# Binder Design Against an Aspergillus Ricin B Lectin Domain Protein: Questions and Answers

The target is a Ricin B lectin domain-containing protein from Aspergillus.

Target sequence: MAAPLNDFNGPGLYLIQVQHSKKYLDLDDSKKANHTKVQQWGSRKHHEDQKWVVAAAGRDEYLILADKAGTYLTAPEKDREPATGNLTSPTDKHVRWKFVYAEDGAYFIHSVAHPNSVLDVKGISQEDGAPVLVFPLNKQKNQQWKLVPTK

Starting binder, a 70-residue minibinder: MIEEQLAAARRAFPDLSEAESRHLAGILLVAEERGVSALQAAEDLGPLEGAERNPFGRVIKRSVEKWDER

The two are predicted to dock like this:
Amino acid sequence: MAAPLNDFNGPGLYLIQVQHSKKYLDLDDSKKANHTKVQQWGSRKHHEDQKWVVAAAGRDEYLILADKAGTYLTAPEKDREPATGNLTSPTDKHVRWKFVYAEDGAYFIHSVAHPNSVLDVKGISQEDGAPVLVFPLNKQKNQQWKLVPTK
Amino acid sequence: MIEEQLAAARRAFPDLSEAESRHLAGILLVAEERGVSALQAAEDLGPLEGAERNPFGRVIKRSVEKWDER
Repeated sequence: MAAPLNDFNGPGLYLIQVQHSKKYLDLDDSKKANHTKVQQWGSRKHHEDQKWVVAAAGRDEYLILADKAGTYLTAPEKDREPATGNLTSPTDKHVRWKFVYAEDGAYFIHSVAHPNSVLDVKGISQEDGAPVLVFPLNKQKNQQWKLVPTK
Repeated sequence: MIEEQLAAARRAFPDLSEAESRHLAGILLVAEERGVSALQAAEDLGPLEGAERNPFGRVIKRSVEKWDER
């Protein structure tokens, strides 16, 4: 049996889909301001706020940039708080992430700044606009993300 | 800080996307901080594995090479 193609195939442009709700990592209105909310949201027309550039950053770490805004997906200063969009140095541990295979083609997205924590849709919410936290790994589906290549 | 590098990247390469410009600015900041070429800074940030097979990585590589020629 041929191995299934891996949704994450290295650096590129992706949709980042959380597996409990099948909604997408979304930068609120693609705002460029620091501390812009990062949320889950259902499919938008042309996925305009939902495309992310994943770029290699050494040591098996990655930067995740909002394609339209050009800001970085950024972990909070304190664990258990929301991720946001920010412009800062690519050497900052808060903008660096690691992908660890979970199951069914999905990955945990670990924060380098908070090594025991991952991207997590708050409260396992099914709602559009639910914040995405950096939260201790518990392996539930609201912490599992498929990176879906865009053409 | 990074705003200076962003302005420079936009001036040098006005056709880059927002993501391309901002990432290039980060590379230029690292190059300035470490006293190395932009290409070396890009390589130091991490291997460009897969970059040759995707448009973002190809644009960044070409941009840092052109930057270093200036």

Every structure and every outcome below is computed, a prediction scored at the interface rather than a laboratory measurement.

## N54H

Q: N54 sits in a loop of the binder. The starting model has no trustworthy docked pose, so the target residues N54 touches can't be named. The change swaps a small neutral amide for a larger aromatic ring that can carry some positive charge. How does the variant compare with the starting design?

A: The two score about level, so N54 stays. H54 has no reliable pose either, and the contacts offer no explanation.

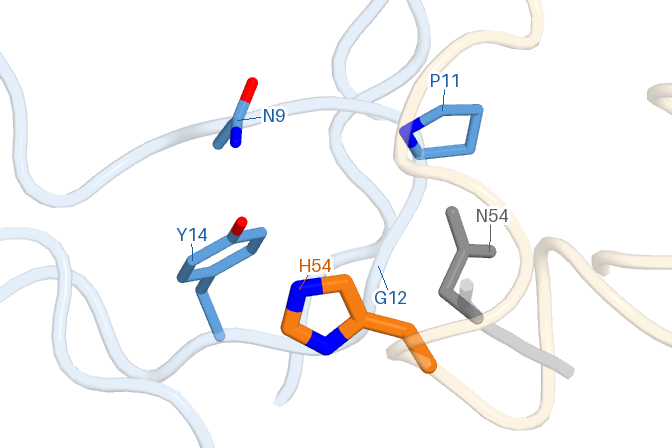
Close-up of N54H, with the old side chain in gray, the new one in orange and target residues N9, P11, G12 and Y14 in blue. The close-ups each come from a single predicted structure, whose polar contacts are dashed; the text goes by what most predictions agree on, which may be fewer bonds.

## L6Y

Q: L6 lies in helix 1, and its contacts are also unreadable in the starting model. The change replaces a greasy, flexible side chain with an aromatic one that ends in a hydroxyl. Does predicted binding shift?

A: Hardly at all, and L6 is kept. Y6 makes no lasting contact with the target. That may be why the extra ring and hydroxyl bring no benefit.

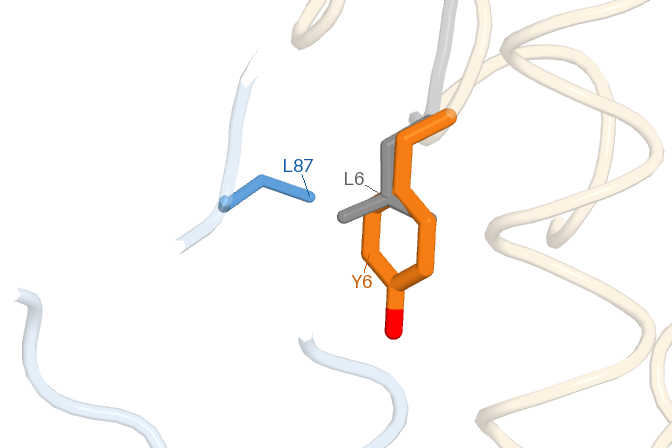
Close-up of L6Y, with target residue L87 drawn.

## A19Y

Q: A19 is a very small residue in helix 2, again without contacts that can be trusted. The change puts a bulky aromatic side chain there. What happens to the score?

A: The variant scores below the best design so far, which is still the starting one, so A19 remains. Y19 has no dependable pose, so no contact accounts for the drop. Its much greater bulk is one possible reason.

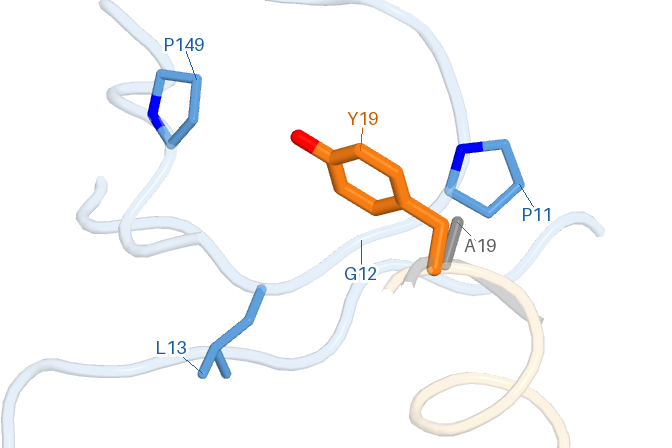
Close-up of A19Y, the old binder laid onto the new pose, with target residues P11, G12, L13 and P149 drawn.

## G26D

Q: G26, also in helix 2, has no side chain beyond a hydrogen, and its surroundings at the interface are uncertain. The change adds a negatively charged carboxylate. Is predicted binding stronger or weaker?

A: Weaker, and the change is dropped. D26 gives no readable contacts. The likely trouble is added size and charge where there was neither, though the model can't show which matters.

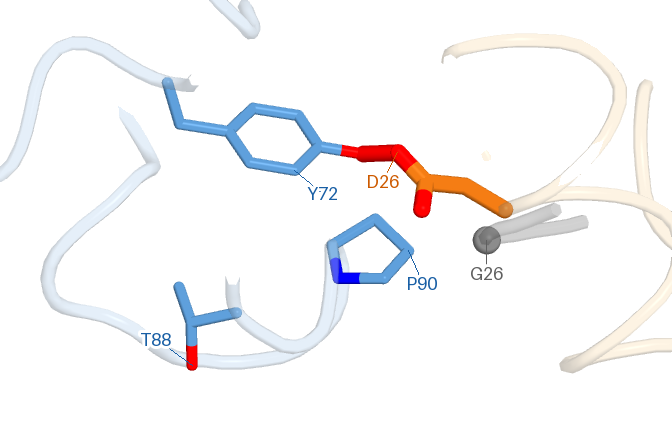
Close-up of G26D, with target residues Y72, T88 and P90 drawn.

## R34N

Q: R34 is near the end of helix 2. Its long, positively charged side chain has no contact that can be read with confidence. The change gives a shorter, neutral amide. Does losing the charge matter?

A: Not noticeably: the variant ranks about even with the best design so far, and R34 stays. With no reliable pose before or after, the result says only that this charge doesn't appear essential.

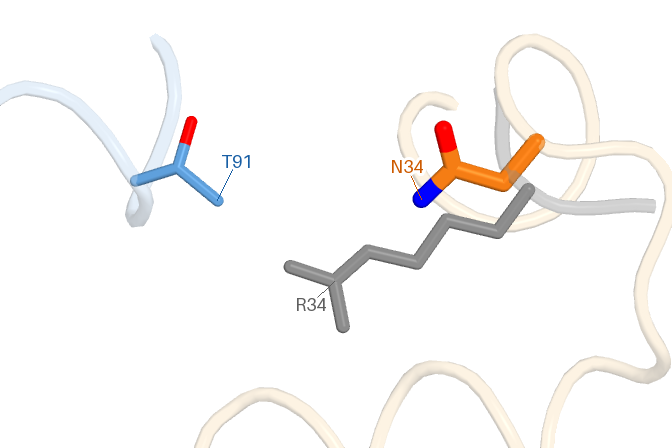
Close-up of R34N, with target residue T91 drawn.

## H23R

Q: H23 sits in helix 2, and its partners on the target are still unknown. The change makes the side chain longer and gives it a full positive charge. Where does the variant rank?

A: It falls below the best design so far, and H23 is retained. R23 has no trustworthy contacts. A long charged group may simply be hard to accommodate here, but this comparison alone can't settle that.

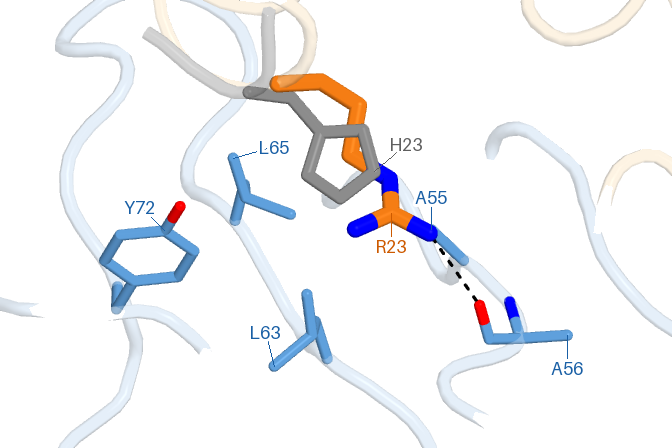
Close-up of H23R, with target residues A55, A56, L63, L65 and Y72 drawn.

## A19L

Q: Back to A19 in helix 2, whose contacts remain unclear. This change adds a greasy side chain without an aromatic ring or a hydroxyl. Does it fare differently from tyrosine?

A: No, it also scores below the best design so far, so A19 stays. The pose is again unreliable. Both replacements are larger than alanine, which hints that bulk is poorly tolerated at this position.

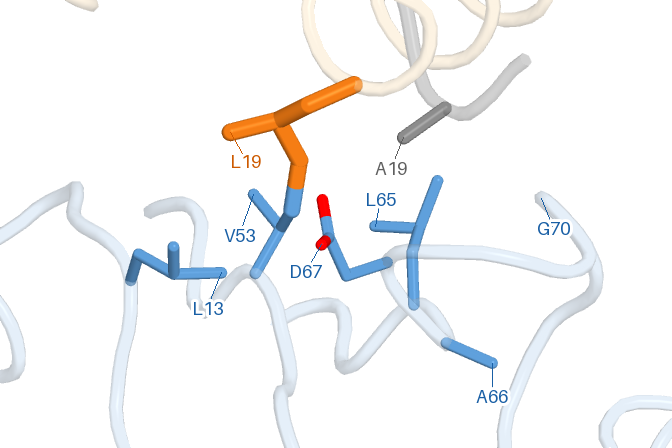
Close-up of A19L, with target residues L13, V53, L65, A66, D67 and G70 drawn.

## Q40E

Q: Q40 belongs to helix 3 and has no contact that can be read. The change keeps nearly the same size and shape but turns a neutral amide into a negative charge. What does that do?

A: Very little; the two designs are about equal, and Q40 is kept. E40 shows no dependable contact either, so nothing here suggests that this position needs a charge.

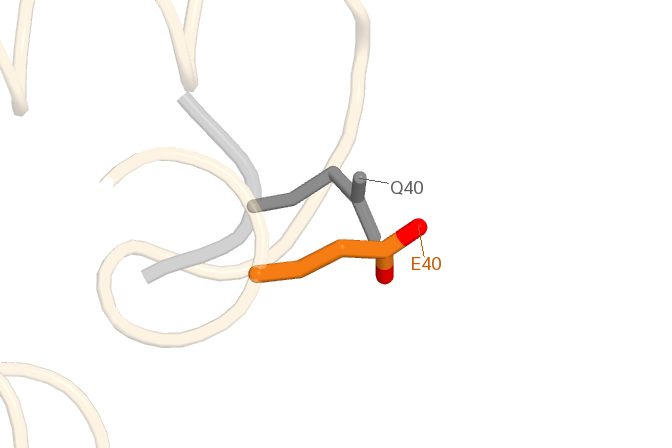
Close-up of Q40E, where no target residue is close enough to be drawn.

## G46V

Q: G46 lies in the loop after helix 3. Its contacts can't be trusted at this stage. The change puts a branched, greasy side chain on a residue that had none. Does the added surface help?

A: The variant scores below the best design so far, and G46 remains. No readable contact explains it. Glycine gives a loop more freedom than valine does, so lost flexibility is a reasonable guess.

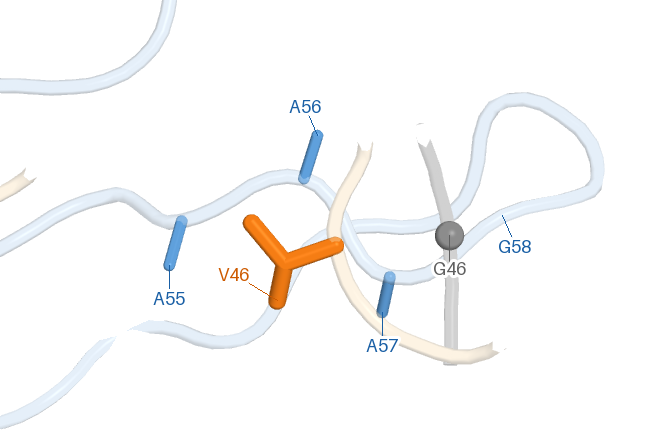
Close-up of G46V, with target residues A55, A56, A57 and G58 drawn.

## F56T

Q: F56 is a large aromatic residue in helix 4, with its target partners not yet clear. The change leaves a much smaller side chain with a hydroxyl. Is the ring worth keeping?

A: The prediction says so: binding is modelled as weaker with T56, and F56 is retained. The probable cause is the loss of greasy surface, although neither pose is firm enough to show it.

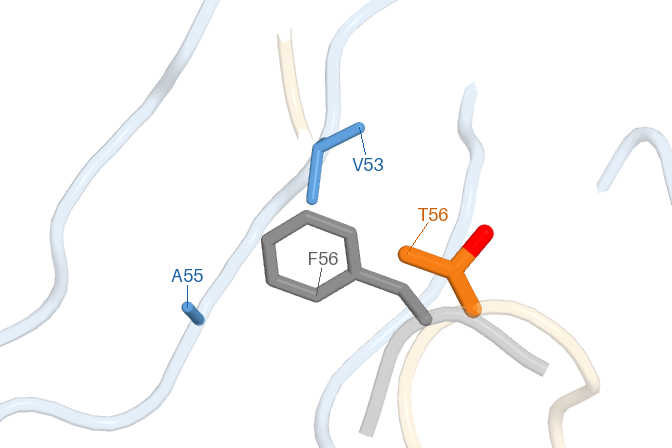
Close-up of F56T, with target residues V53 and A55 drawn.

## A19Y/G50I

Q: Two changes come together: tyrosine again at A19 in helix 2, and a branched, greasy isoleucine at G50, in a loop. Neither original residue has readable contacts. Can the second change rescue the first?

A: It doesn't. The pair scores below the best design so far, and both changes are dropped. A19Y also did poorly alone, while G50I is never tested by itself, so its own effect is unknown.

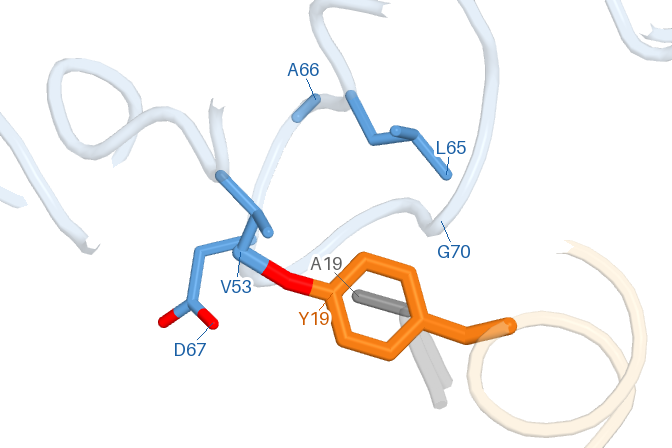
Close-up of A19Y from the A19Y/G50I variant, with target residues V53, L65, A66, D67 and G70 drawn.

## E18H

Q: E18 sits in helix 2, with a negative charge and no reliably modelled partner so far. The change swaps it for an aromatic side chain that is neutral or partly positive. How does the score respond?

A: It stays about where it was, and E18 is kept. H18 has no trustworthy contacts, so the model gives no reason to prefer either residue at this stage.

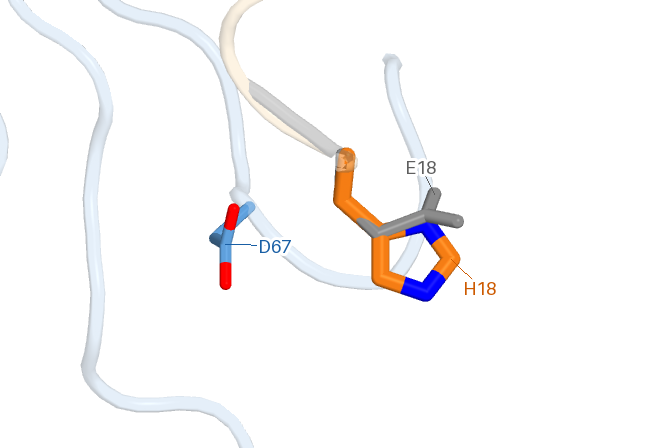
Close-up of E18H, the old binder laid onto the new pose, with target residue D67 drawn.

## P47M/N54D

Q: Two loop residues change together. P47, rigid and compact, becomes a long, flexible, greasy methionine, and N54 becomes a negatively charged aspartate. Neither old residue has contacts that can be read. What does the pair do?

A: The variant scores above the starting design and becomes the best design so far, so M47 and D54 are carried forward. Contacts can now be read: M47 lies against the target's P90, and D54 sits against P11 and G12. Greasy M47 meeting greasy P90 probably helps, but neither change is tested alone, so the credit can't be divided.

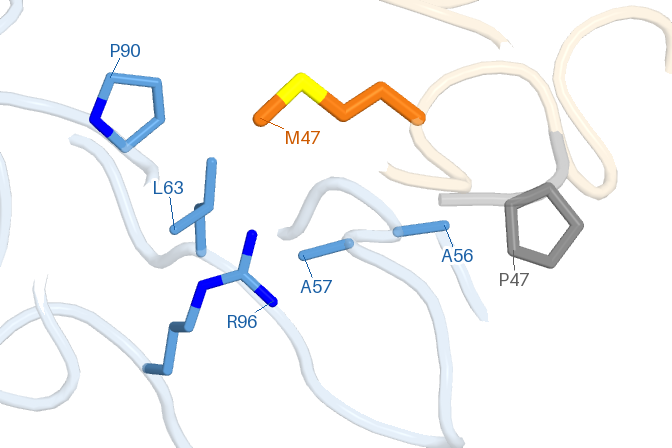
Close-up of P47M from the P47M/N54D variant, the old binder laid onto the new pose, with target residues A56, A57, L63, P90 and R96 drawn.

## F56K

Q: In the new best design, F56 of helix 4 rests against the target's V53. The change replaces the aromatic ring with a long side chain ending in a positive charge. Does the position accept it?

A: Far from it: the variant scores far below the best design so far, and F56 stays. The contact with V53 can no longer be read with confidence. A charge is likely a poor match for a greasy valine, and F56T, which also removed the ring, scored lower too.

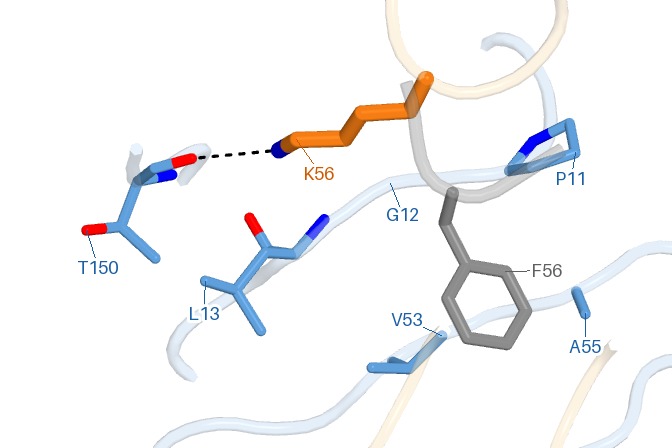
Close-up of F56K, with target residues P11, G12, L13, V53, A55 and T150 drawn.

## L45F/M47I

Q: L45, at the end of helix 3, forms a backbone-to-backbone hydrogen bond with the target's G58, and M47 in the next loop lies against P90. The changes give L45 an aromatic ring and M47 a shorter, branched side chain. Both stay greasy, so is that enough?

A: Apparently not. The pair scores below the best design so far, and L45 and M47 are kept. Neither earlier contact can be seen reliably any more. Shape may matter as well as greasiness, but the test doesn't say which change does the harm.

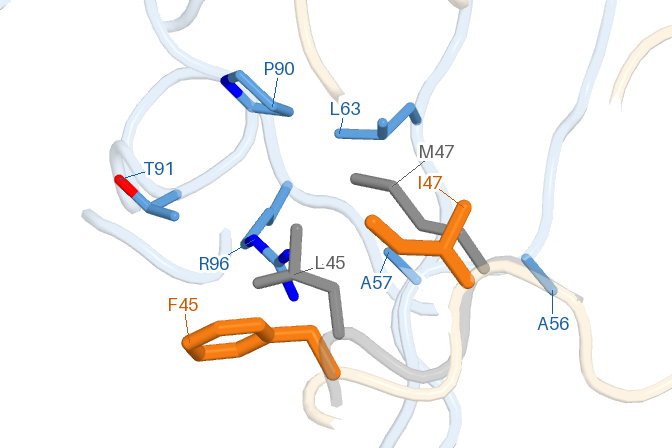
Close-up of L45F/M47I, the variant laid onto the earlier design's pose, with target residues A56, A57, L63, P90, T91 and R96 drawn.

## L6R/M47D

Q: L6 in helix 1 only grazes the target's L87, while M47 rests on P90. Both become charged, L6 to a positive arginine and M47 to a negative aspartate. Can charge replace grease here?

A: Predicted binding is weaker, and both changes are rejected. Neither new side chain has a dependable contact. Trading greasy groups for charged ones beside L87 and P90 is the likely problem, though the two effects can't be separated.

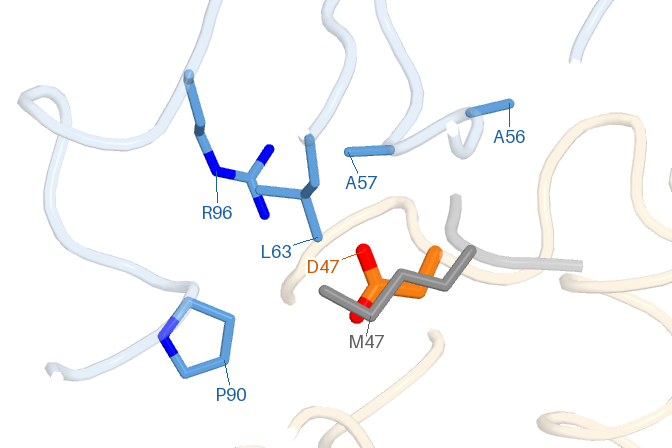
Close-up of M47D from the L6R/M47D variant, with target residues A56, A57, L63, P90 and R96 drawn.

## S63A

Q: S63 is in helix 4 and makes no lasting contact with the target. The change removes only its hydroxyl. Can so small an edit away from the target matter?

A: In the prediction it matters a great deal. The variant scores far above the best design so far and replaces it, so A63 is carried forward. A63 doesn't touch the target either. Elsewhere, E18 now lies against A69, and R22 is no longer close to the like-charged K32, while G46 loses a backbone-to-backbone hydrogen bond with G58. These shifts don't clearly explain so large a gain.

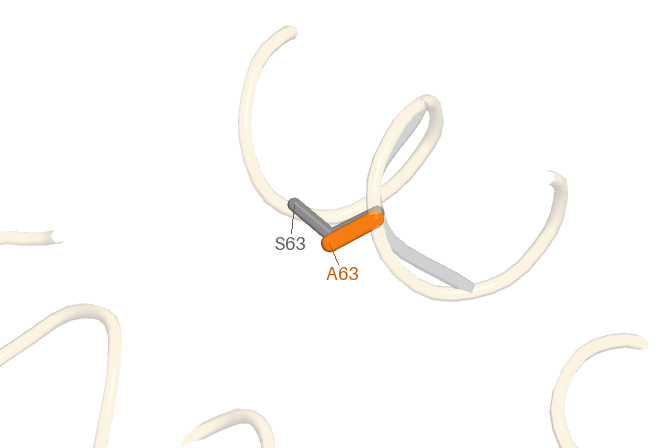
Close-up of S63A, where no target residue is close enough to be drawn.

## H23A

Q: H23 in helix 2 lightly touches four target residues: A55, L63, L65 and Y72. The change cuts the side chain back to a single methyl group. Does giving up that reach cost anything?

A: On the contrary, the variant scores far above the best design so far, and A23 is carried forward. A23 still grazes L65 and Y72. Nearby, E18 gains K68, R22 gains T71, and A19 moves from D67 to L65. R10 is no longer near the like-charged K32, though L45 loses its backbone hydrogen bond with G58. A small, greasy residue probably suits this mostly greasy patch better than a larger polar one, which also fits the poor showing of H23R.

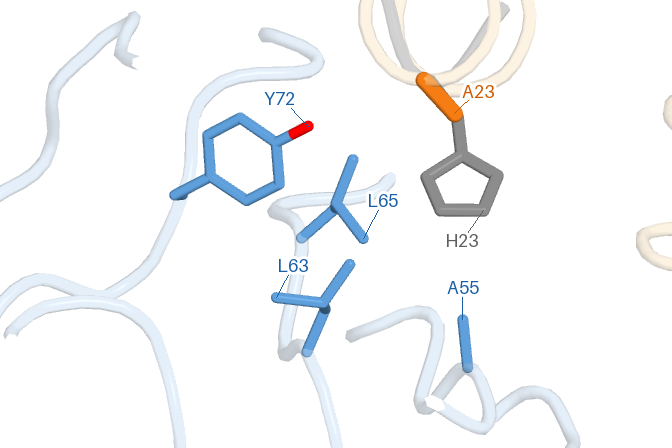
Close-up of H23A, with target residues A55, L63, L65 and Y72 drawn.

## The Final Design

The best design overall combines P47M, N54D, S63A and H23A, and its predicted binding is far stronger than the starting design's.

Final binder: MIEEQLAAARRAFPDLSEAESRALAGILLVAEERGVSALQAAEDLGMLEGAERDPFGRVIKRAVEKWDER

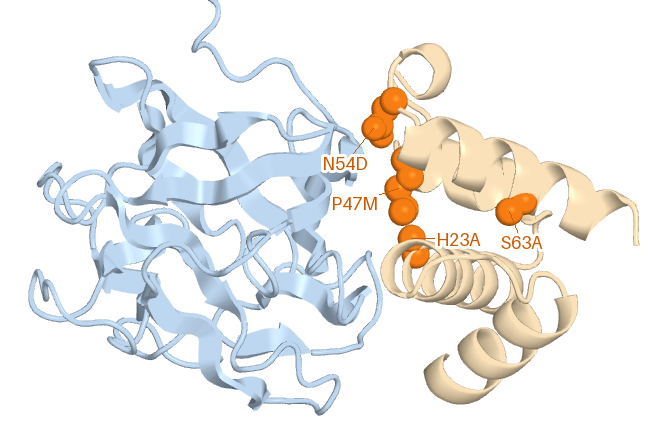
The whole final complex, with the target in pale blue, the binder in pale orange and the side chains that differ from the start as orange spheres.

## What This Target Wants from a Binder

Q: Which positions carry the predicted interface, and what does each need?

A: Much of it is greasy. The predictions favor an aromatic ring at F56, against the target's V53 and A55; both threonine and lysine do worse there. I2 meets L87 and T88, L29 meets S89, and V30 and L45 meet P90. M47 now rests on L63. Isoleucine and aspartate at 47 both appear in weaker variants, but always beside a second change, so the preference for methionine is tentative.

Helix 2 adds polar contacts. E18 lies against K32, K68 and A69, where its negative charge suits the two lysines, although E18H made little difference in the starting design. The side chain of R22 hydrogen-bonds to the backbone of A69 and also meets G70, T71 and L87. D54 sits against P11, but its own contribution is untested.

Q: What is best avoided?

A: The predictions disfavor bulk at A19, which rests on L65, and a long charged side chain at position 23, where alanine does best of the three residues tried. They also disfavor aspartate at G26 and valine at G46. Positive charge near K32 looks risky, though no variant tests that alone. S63A adds a caution: a residue that never touches the target can still change the prediction greatly, for reasons the contacts don't reveal.